# Side-chain preferences at a helical site on a DUF2521 family protein

A single tryptophan lies among the aromatic, aliphatic and charged residues of a mostly helical site on the target, a DUF2521 family protein from Peribacillus. Replacements were made in a 65-residue minibinder directed at this site, and each mutant was compared with the running best. All structures and binding effects described here were computed, and none were measured.

Target sequence: MGGTIVNVIMDLQERQREKQIKYERRILRELSLEQVKKRFVQYFDKGYIDVVEEGCLDIAIEAFLLGAHYSKFGYYGESEEEVRARCFQEEKYLVDTLFHFIRYWGKIGSNENFEEGLYYRCEGYVEAWWKDGFKTGEKRHKMKLH

Starting binder: MSELVEKVEKIIDALEEEGEYTRLQRKFLENIKENPDTPDEEIIEQFKIVLHLSKPYAEVKEIQQ

Backbone model:
């Protein structure tokens, strides 16, 4: 009897995970790979090695998905700033992760002033991707796309 | 090769046997082998970050094709 209830709960959890994966794949179809490369150069300059660019791509994906995930609150009337406050800790985690990643690898590159303003550049980079994801998610809600 | 570096290599090998994408982890391993003065604490901290950063650019390109 207890095993039957646990099986139902596990089935519900598995279906929720499948829905999340499908949503994420649909959202990622809207991610501009051209913009990924452009935005990397815009925020971090060309002096960084390929490893840094690859990690920044991963963070861009995560920030984009985060913005899209929270976009429903914007669709229901909250301002972009109000919605960002809801996911402040999740966004900060992405910024901190990116900062520590680039700082480690930046020691290896030839960029003489790589640490100057690095945290602010990481904040801007994550914010820009969050906003794009948020707008993409809002657009899909308005058009009733899932 | 240090005991920590050997452990990092074994973890990466195991990920590859499971079919995981490990290009970033391999570049990290190369770096710590080439920089033997890297403090153990820094290696552990950065390996955790590198393990977190796991979605390859190739996967996004596949989704968009």
């Amino acid at each position: 009897m207890g095993g039957t209830i646990v099986n139902v709960i596990m089935d519900l959890q598995e279906r929720q995970r499948e829905k999340q994966i499908k949503y994420e794949r649909r959202i990622l179809r809207e991610l501009s790979l051209e913009q990924v490369k452009k935005r990397f150069v815009q925020y971090f300059d060309k002096g960084y090695i390929d490893v840094v660019e690859e990690g920044c791509l991963d963070i861009a994906i995560e920030a984009f998905l985060l913005g899209a995930h929270y976009s429903k609150f914007g669709y229901y009337g909250e301002s972009e700033e109000e919605v960002r406050a809801r996911c402040f800790q999740e966004e900060k985690y992405l910024v901190d992760t990116l900062f520590h990643f680039i700082r480690y690898w930046g020691k290896i590159g030839s960029n003489e002033n790589f640490e100057e303003g690095l945290y602010y550049r990481c904040e801007g980079y994550v914010e820009a991707w969050w906003k794009d994801g948020f707008k993409t998610g809002e657009k899909r809600h308005k058009m009733k796309l899932h | 090769m240090s005991e920590l570096v050997e452990k990092v290599e074994k973890i990466i090998d195991a990920l590859e046997e499971e079919g995981e994408y490990t290009r970033l982890q391999r570049k990290f391993l190369e770096n710590i082998k080439e920089n033997p003065d890297t403090p153990d604490e820094e290696i552990i901290e950065q390996f955790k970050i590198v393990l977190h950063l796991s979605k390859p650019y190739a996967e996004v390109k596949e989704i968009q094709q």

## Helix 3 and the target's aromatic patch

E18A/Q46F was predicted to bind far more weakly than the starting design. Binder Q46, in helix 3, had rested against target Y104, whereas E18 in helix 1 had no stable contact. The mutant could not be docked reliably. Its position at the interface made Q46F the likelier cause, although neither replacement was tried alone.

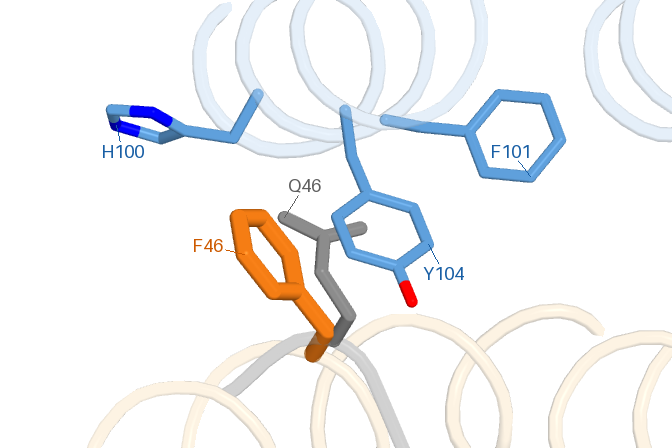
Q46F near target H100, F101 and Y104, with the old side chain gray, the new one orange and target residues blue. Here and below, any dashes link polar atoms that lie close in one sampled model; the discussion ignores those that don't recur across predictions.

E20Q/Q46L also ranked far lower. Binder E20, in a loop, had made no lasting target contact, and again no dependable binding geometry emerged. Together, these mutants suggested that a hydrophobic side chain was a poor substitute for the glutamine beside target Y104.

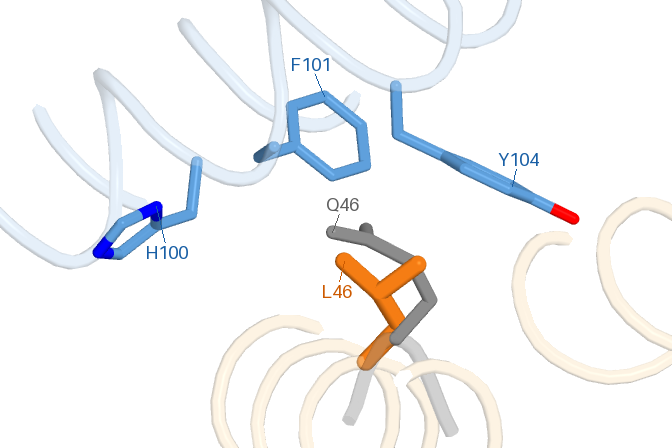
Q46L beside target H100, F101 and Y104.

L53H/I63E was computed to be highly unfavorable. In helix 3, binder L53 had packed against target D58, I59 and F101, and I63 against target R25 and L28. The mutant had no trustworthy placement, plausibly because polar groups replaced hydrophobic packing at both positions.

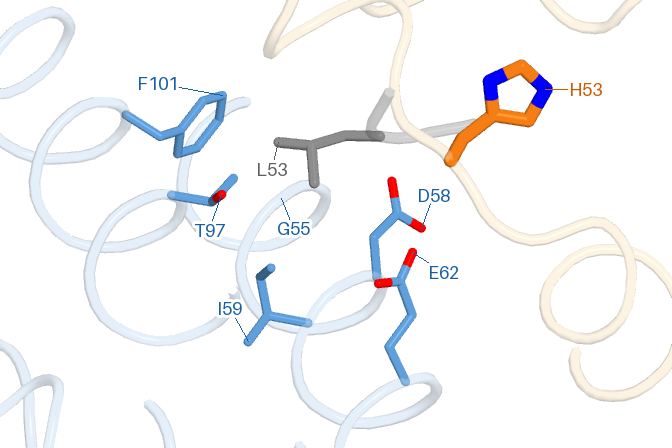
L53H among target G55, D58, I59, E62, T97 and F101.

## The C-terminal half of helix 3

K61R left predicted binding about the same and was not kept. The binder's lysine had touched target L33, while the arginine found no stable partner, and the salt bridge from binder E42 to target K107 disappeared. Neither contact appeared essential.

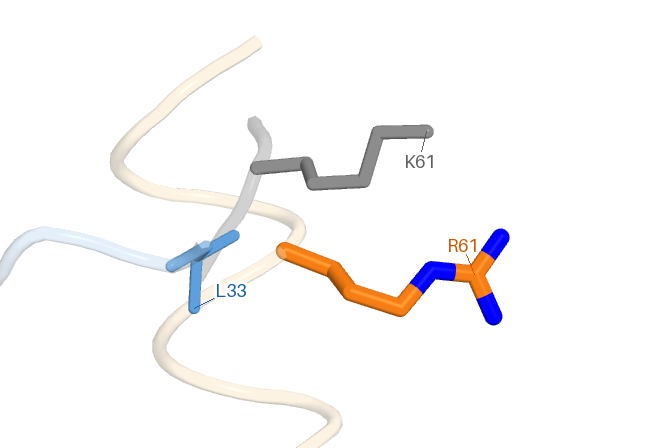
K61R near target L33.

P56N/V60F was predicted to bind far more tightly and became the running best. Binder P56 had made no persistent contact, whereas N56 hydrogen-bonded to target D58 through both backbone and side chain and lay against target I61. Unlike proline, asparagine has a backbone NH to donate. Binder F60 retained valine's contacts with target L33 and I61, and its larger ring also reached target L31, S32 and V36. Binder E59 gained a salt bridge to target R25. Either replacement, or both, could have produced the gain.

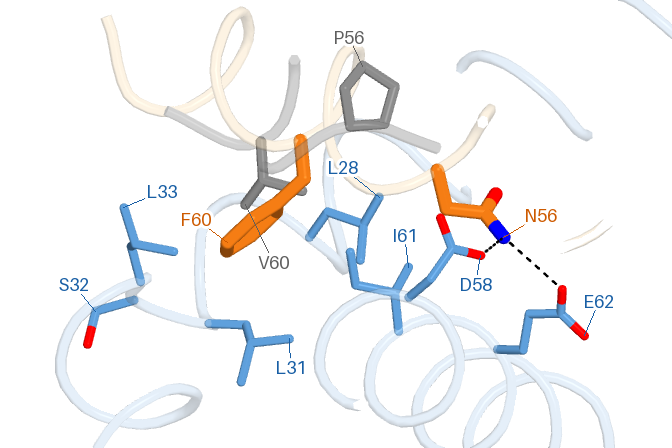
P56N/V60F with target L28, L31, S32, L33, D58, I61 and E62.

## The center of the interface and neighboring helix 2

I49L was predicted to weaken binding sharply. Binder I49, in helix 3, had fitted against target T97, H100 and F101, but leucine kept only H100. Because the two side chains are hydrophobic isomers, the result pointed to a need for isoleucine's particular branching.

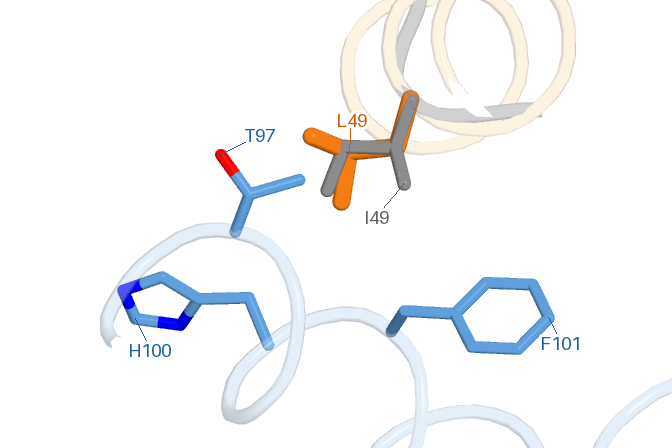
I49L against target T97, H100 and F101.

H52A/L53Q ranked far below the running best. Binder H52 had hydrogen-bonded to target E62 and touched Y93, while L53 had covered target G55, D58, I59 and F101. No reliable complex was obtained. Alanine removed a ring and glutamine put a polar group on a largely nonpolar patch, either of which could have undermined the fit.

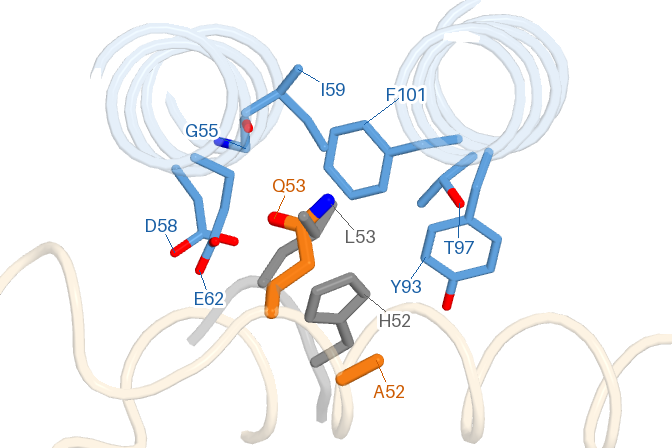
H52A/L53Q with target G55, D58, I59, E62, Y93, T97 and F101.

L24V/E42S was predicted to bind more weakly. In helix 2, binder V24 preserved leucine's contact with target V51 and added one with E54. In helix 3, binder S42 lost glutamate's packing on target Y104 and its salt bridge to K107. Serine was probably too short to reach, but that bridge had been lost at little cost with K61R, so the remaining packing changes may have mattered more.

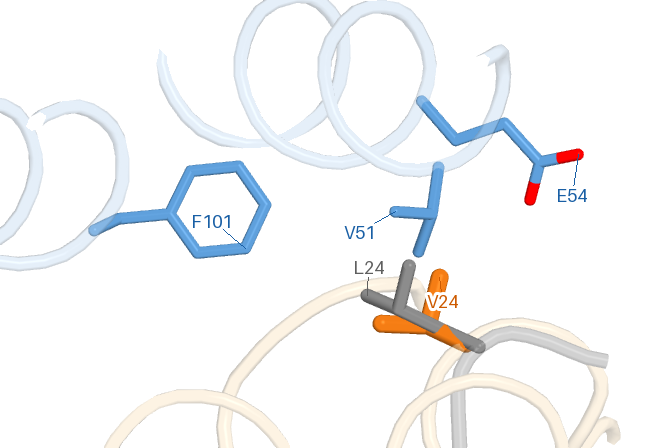
L24V near target V51, E54 and F101.

H52Y was predicted to strengthen binding and was carried forward. The binder gave up histidine's hydrogen bond to target E62, but tyrosine extended the packing from target Y93 to L94 and T97. Nearby, binder K55 formed a salt bridge with target E62, and binder Q46 and N56 gained hydrogen bonds to the target H100 backbone and R25, respectively. The larger ring apparently suited this surface, while a neighbor took over the acidic partner.

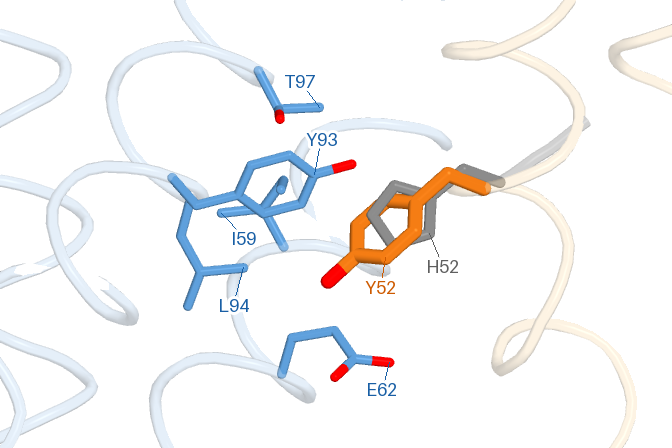
H52Y with target I59, E62, Y93, L94 and T97.

K10E/N56R ranked about level with the running best and was not adopted. Binder position 10, in helix 1, had no stable target contact with either residue. Binder R56 exchanged asparagine's side-chain hydrogen bonds to target R25, D58 and E62 for salt bridges to target E24 and E62, keeping a backbone bond to D58. Binder K55 and E59 lost their own salt bridges, so gains and losses may have canceled.

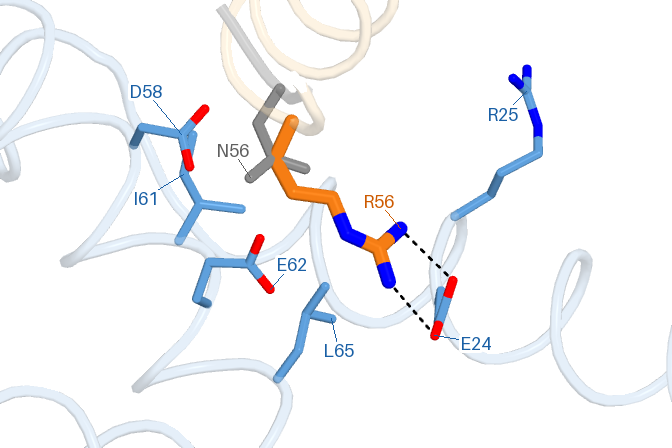
N56R among target E24, R25, D58, I61, E62 and L65.

## Aromatic and polar contacts along helices 2 and 3

F28M was computed to be unfavorable. Binder F28, in helix 2, had packed against target Y104 and W105, whereas methionine only grazed W105. Binder N31 also lost its packing on target Y104. A flexible chain seemed unable to match a flat ring against these aromatics.

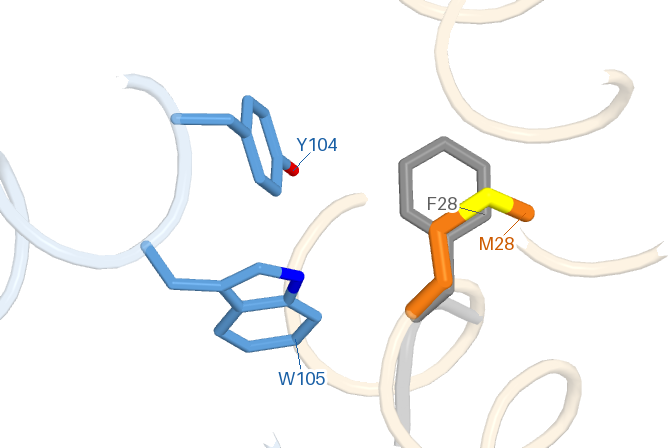
F28M beside target Y104 and W105.

I32R/Y52I was predicted to bind much more weakly. Binder I32, in helix 2, had only brushed target Y104, and arginine made no lasting contact. Binder I52 made just marginal contact with target D58 and Y93, losing tyrosine's coverage of L94 and T97. This was consistent with a preference for a ring at position 52, though I32R may have contributed.

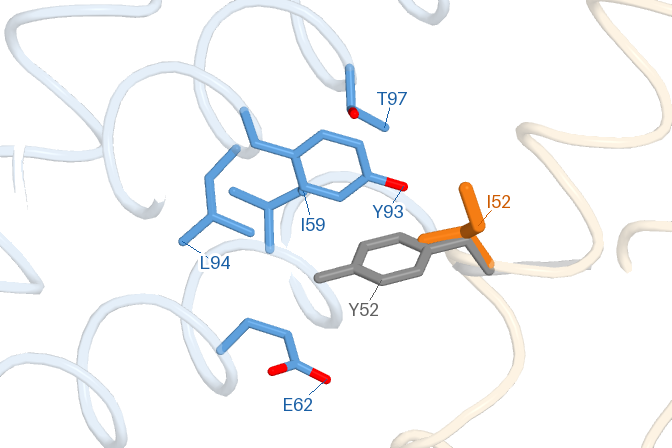
Y52I with target I59, E62, Y93, L94 and T97.

Q46R/I49R ranked far lower. Binder Q46 had bonded to the target H100 backbone and rested on Y104, while I49 had packed against target T97, H100 and F101. The mutant could not be placed with confidence, probably because long, charged side chains fitted poorly on this partly aromatic surface.

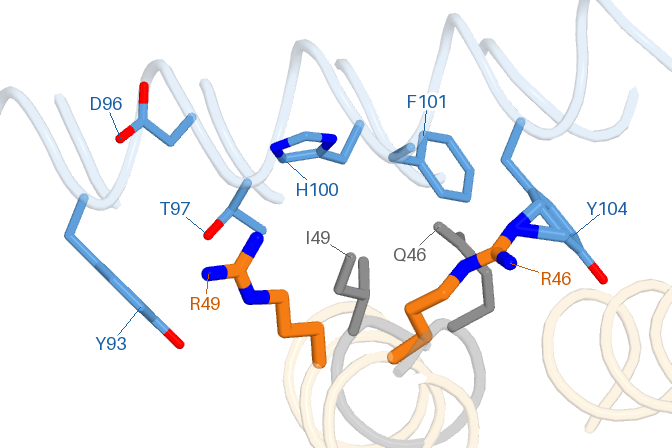
Q46R/I49R near target Y93, D96, T97, H100, F101 and Y104.

## The acidic stretch and the adjoining target loop

L24F/N56M was computed to be strongly unfavorable. Binder F24 kept leucine's contact with target E54 but shifted from V51 to G55. Binder M56 retained a backbone bond to target D58, yet lacked the side-chain hydrogen bonds of asparagine or the salt bridges of arginine. Both the displaced packing and the unmatched target charges were plausible causes.

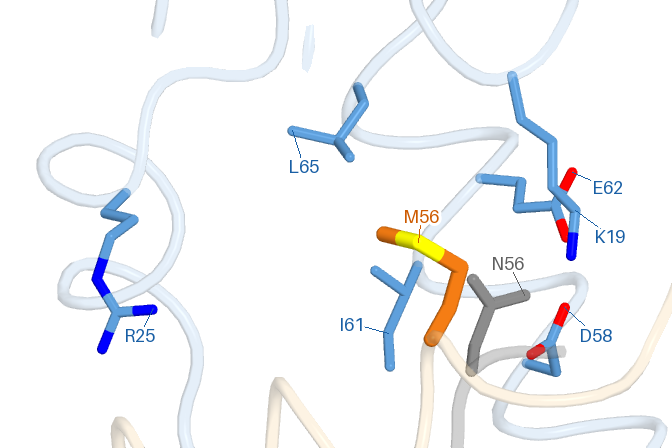
N56M among target K19, R25, D58, I61, E62 and L65.

R23K was predicted to weaken binding despite preserving the charge. Binder R23, in helix 2, had formed salt bridges with target D50 and E54, whereas lysine made only slight contact with E54. Arginine's longer reach and broad guanidinium group probably allowed it to span both acids.

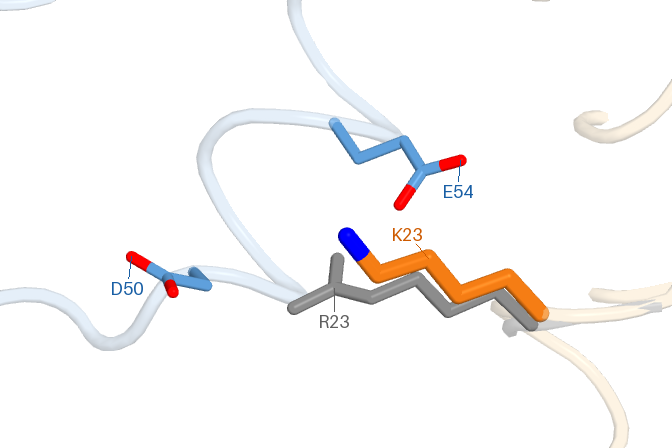
R23K near target D50 and E54.

Q64N made little difference to predicted binding and was not retained. Near the binder's C terminus, Q64 had hydrogen-bonded to the backbone of target L31 and L33. The shorter asparagine kept the L33 bond and the packing on target S32, and added packing on L33, which apparently sufficed.

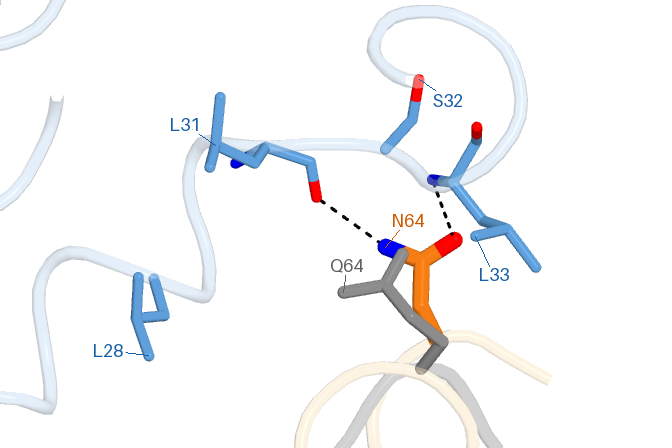
Q64N with target L28, L31, S32 and L33.

## What the predictions favor

The best design overall carried H52Y/P56N/V60F. It ranked far higher than the starting binder, and its interface was modelled with confidence.

Final binder: MSELVEKVEKIIDALEEEGEYTRLQRKFLENIKENPDTPDEEIIEQFKIVLYLSKNYAEFKEIQQ

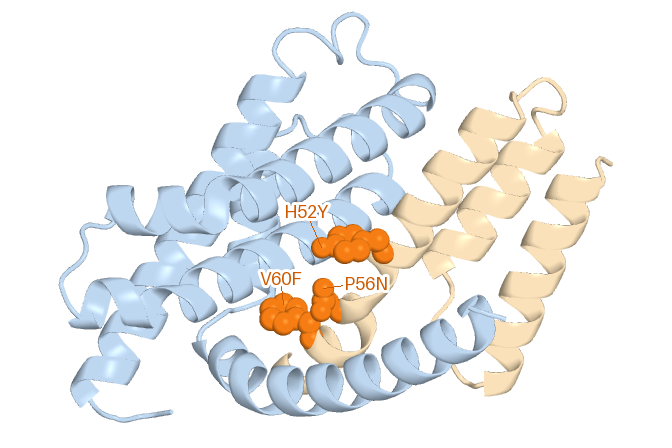
The final complex, with the target pale blue, the binder pale orange and side chains that differ from the start as orange spheres.

The predictions favored closely fitted packing along binder helices 2 and 3. Single replacements gave the clearest evidence, supporting F28 against target Y104 and W105, I49 against target T97, H100 and F101, Y52 against target Y93, L94 and T97, and R23 across target D50 and E54.

Paired replacements suggested, less directly, that the binder should keep Q46 beside target Y104, L53 against target I59 and F101, L24 near target V51, and F60 against the patch around target L33 and I61. Binder position 56 appeared to need a free backbone NH and a side chain able to bond with the surrounding target charges, such as asparagine or arginine.

Binder positions 61 and 64 tolerated conservative changes, but similar chemistry was no guarantee elsewhere, as I49L and R23K showed. The predictions argued against removing the rings at binder positions 28 and 52, placing polar or charged groups at 49 and 53, and putting hydrophobic side chains at 46 and 56.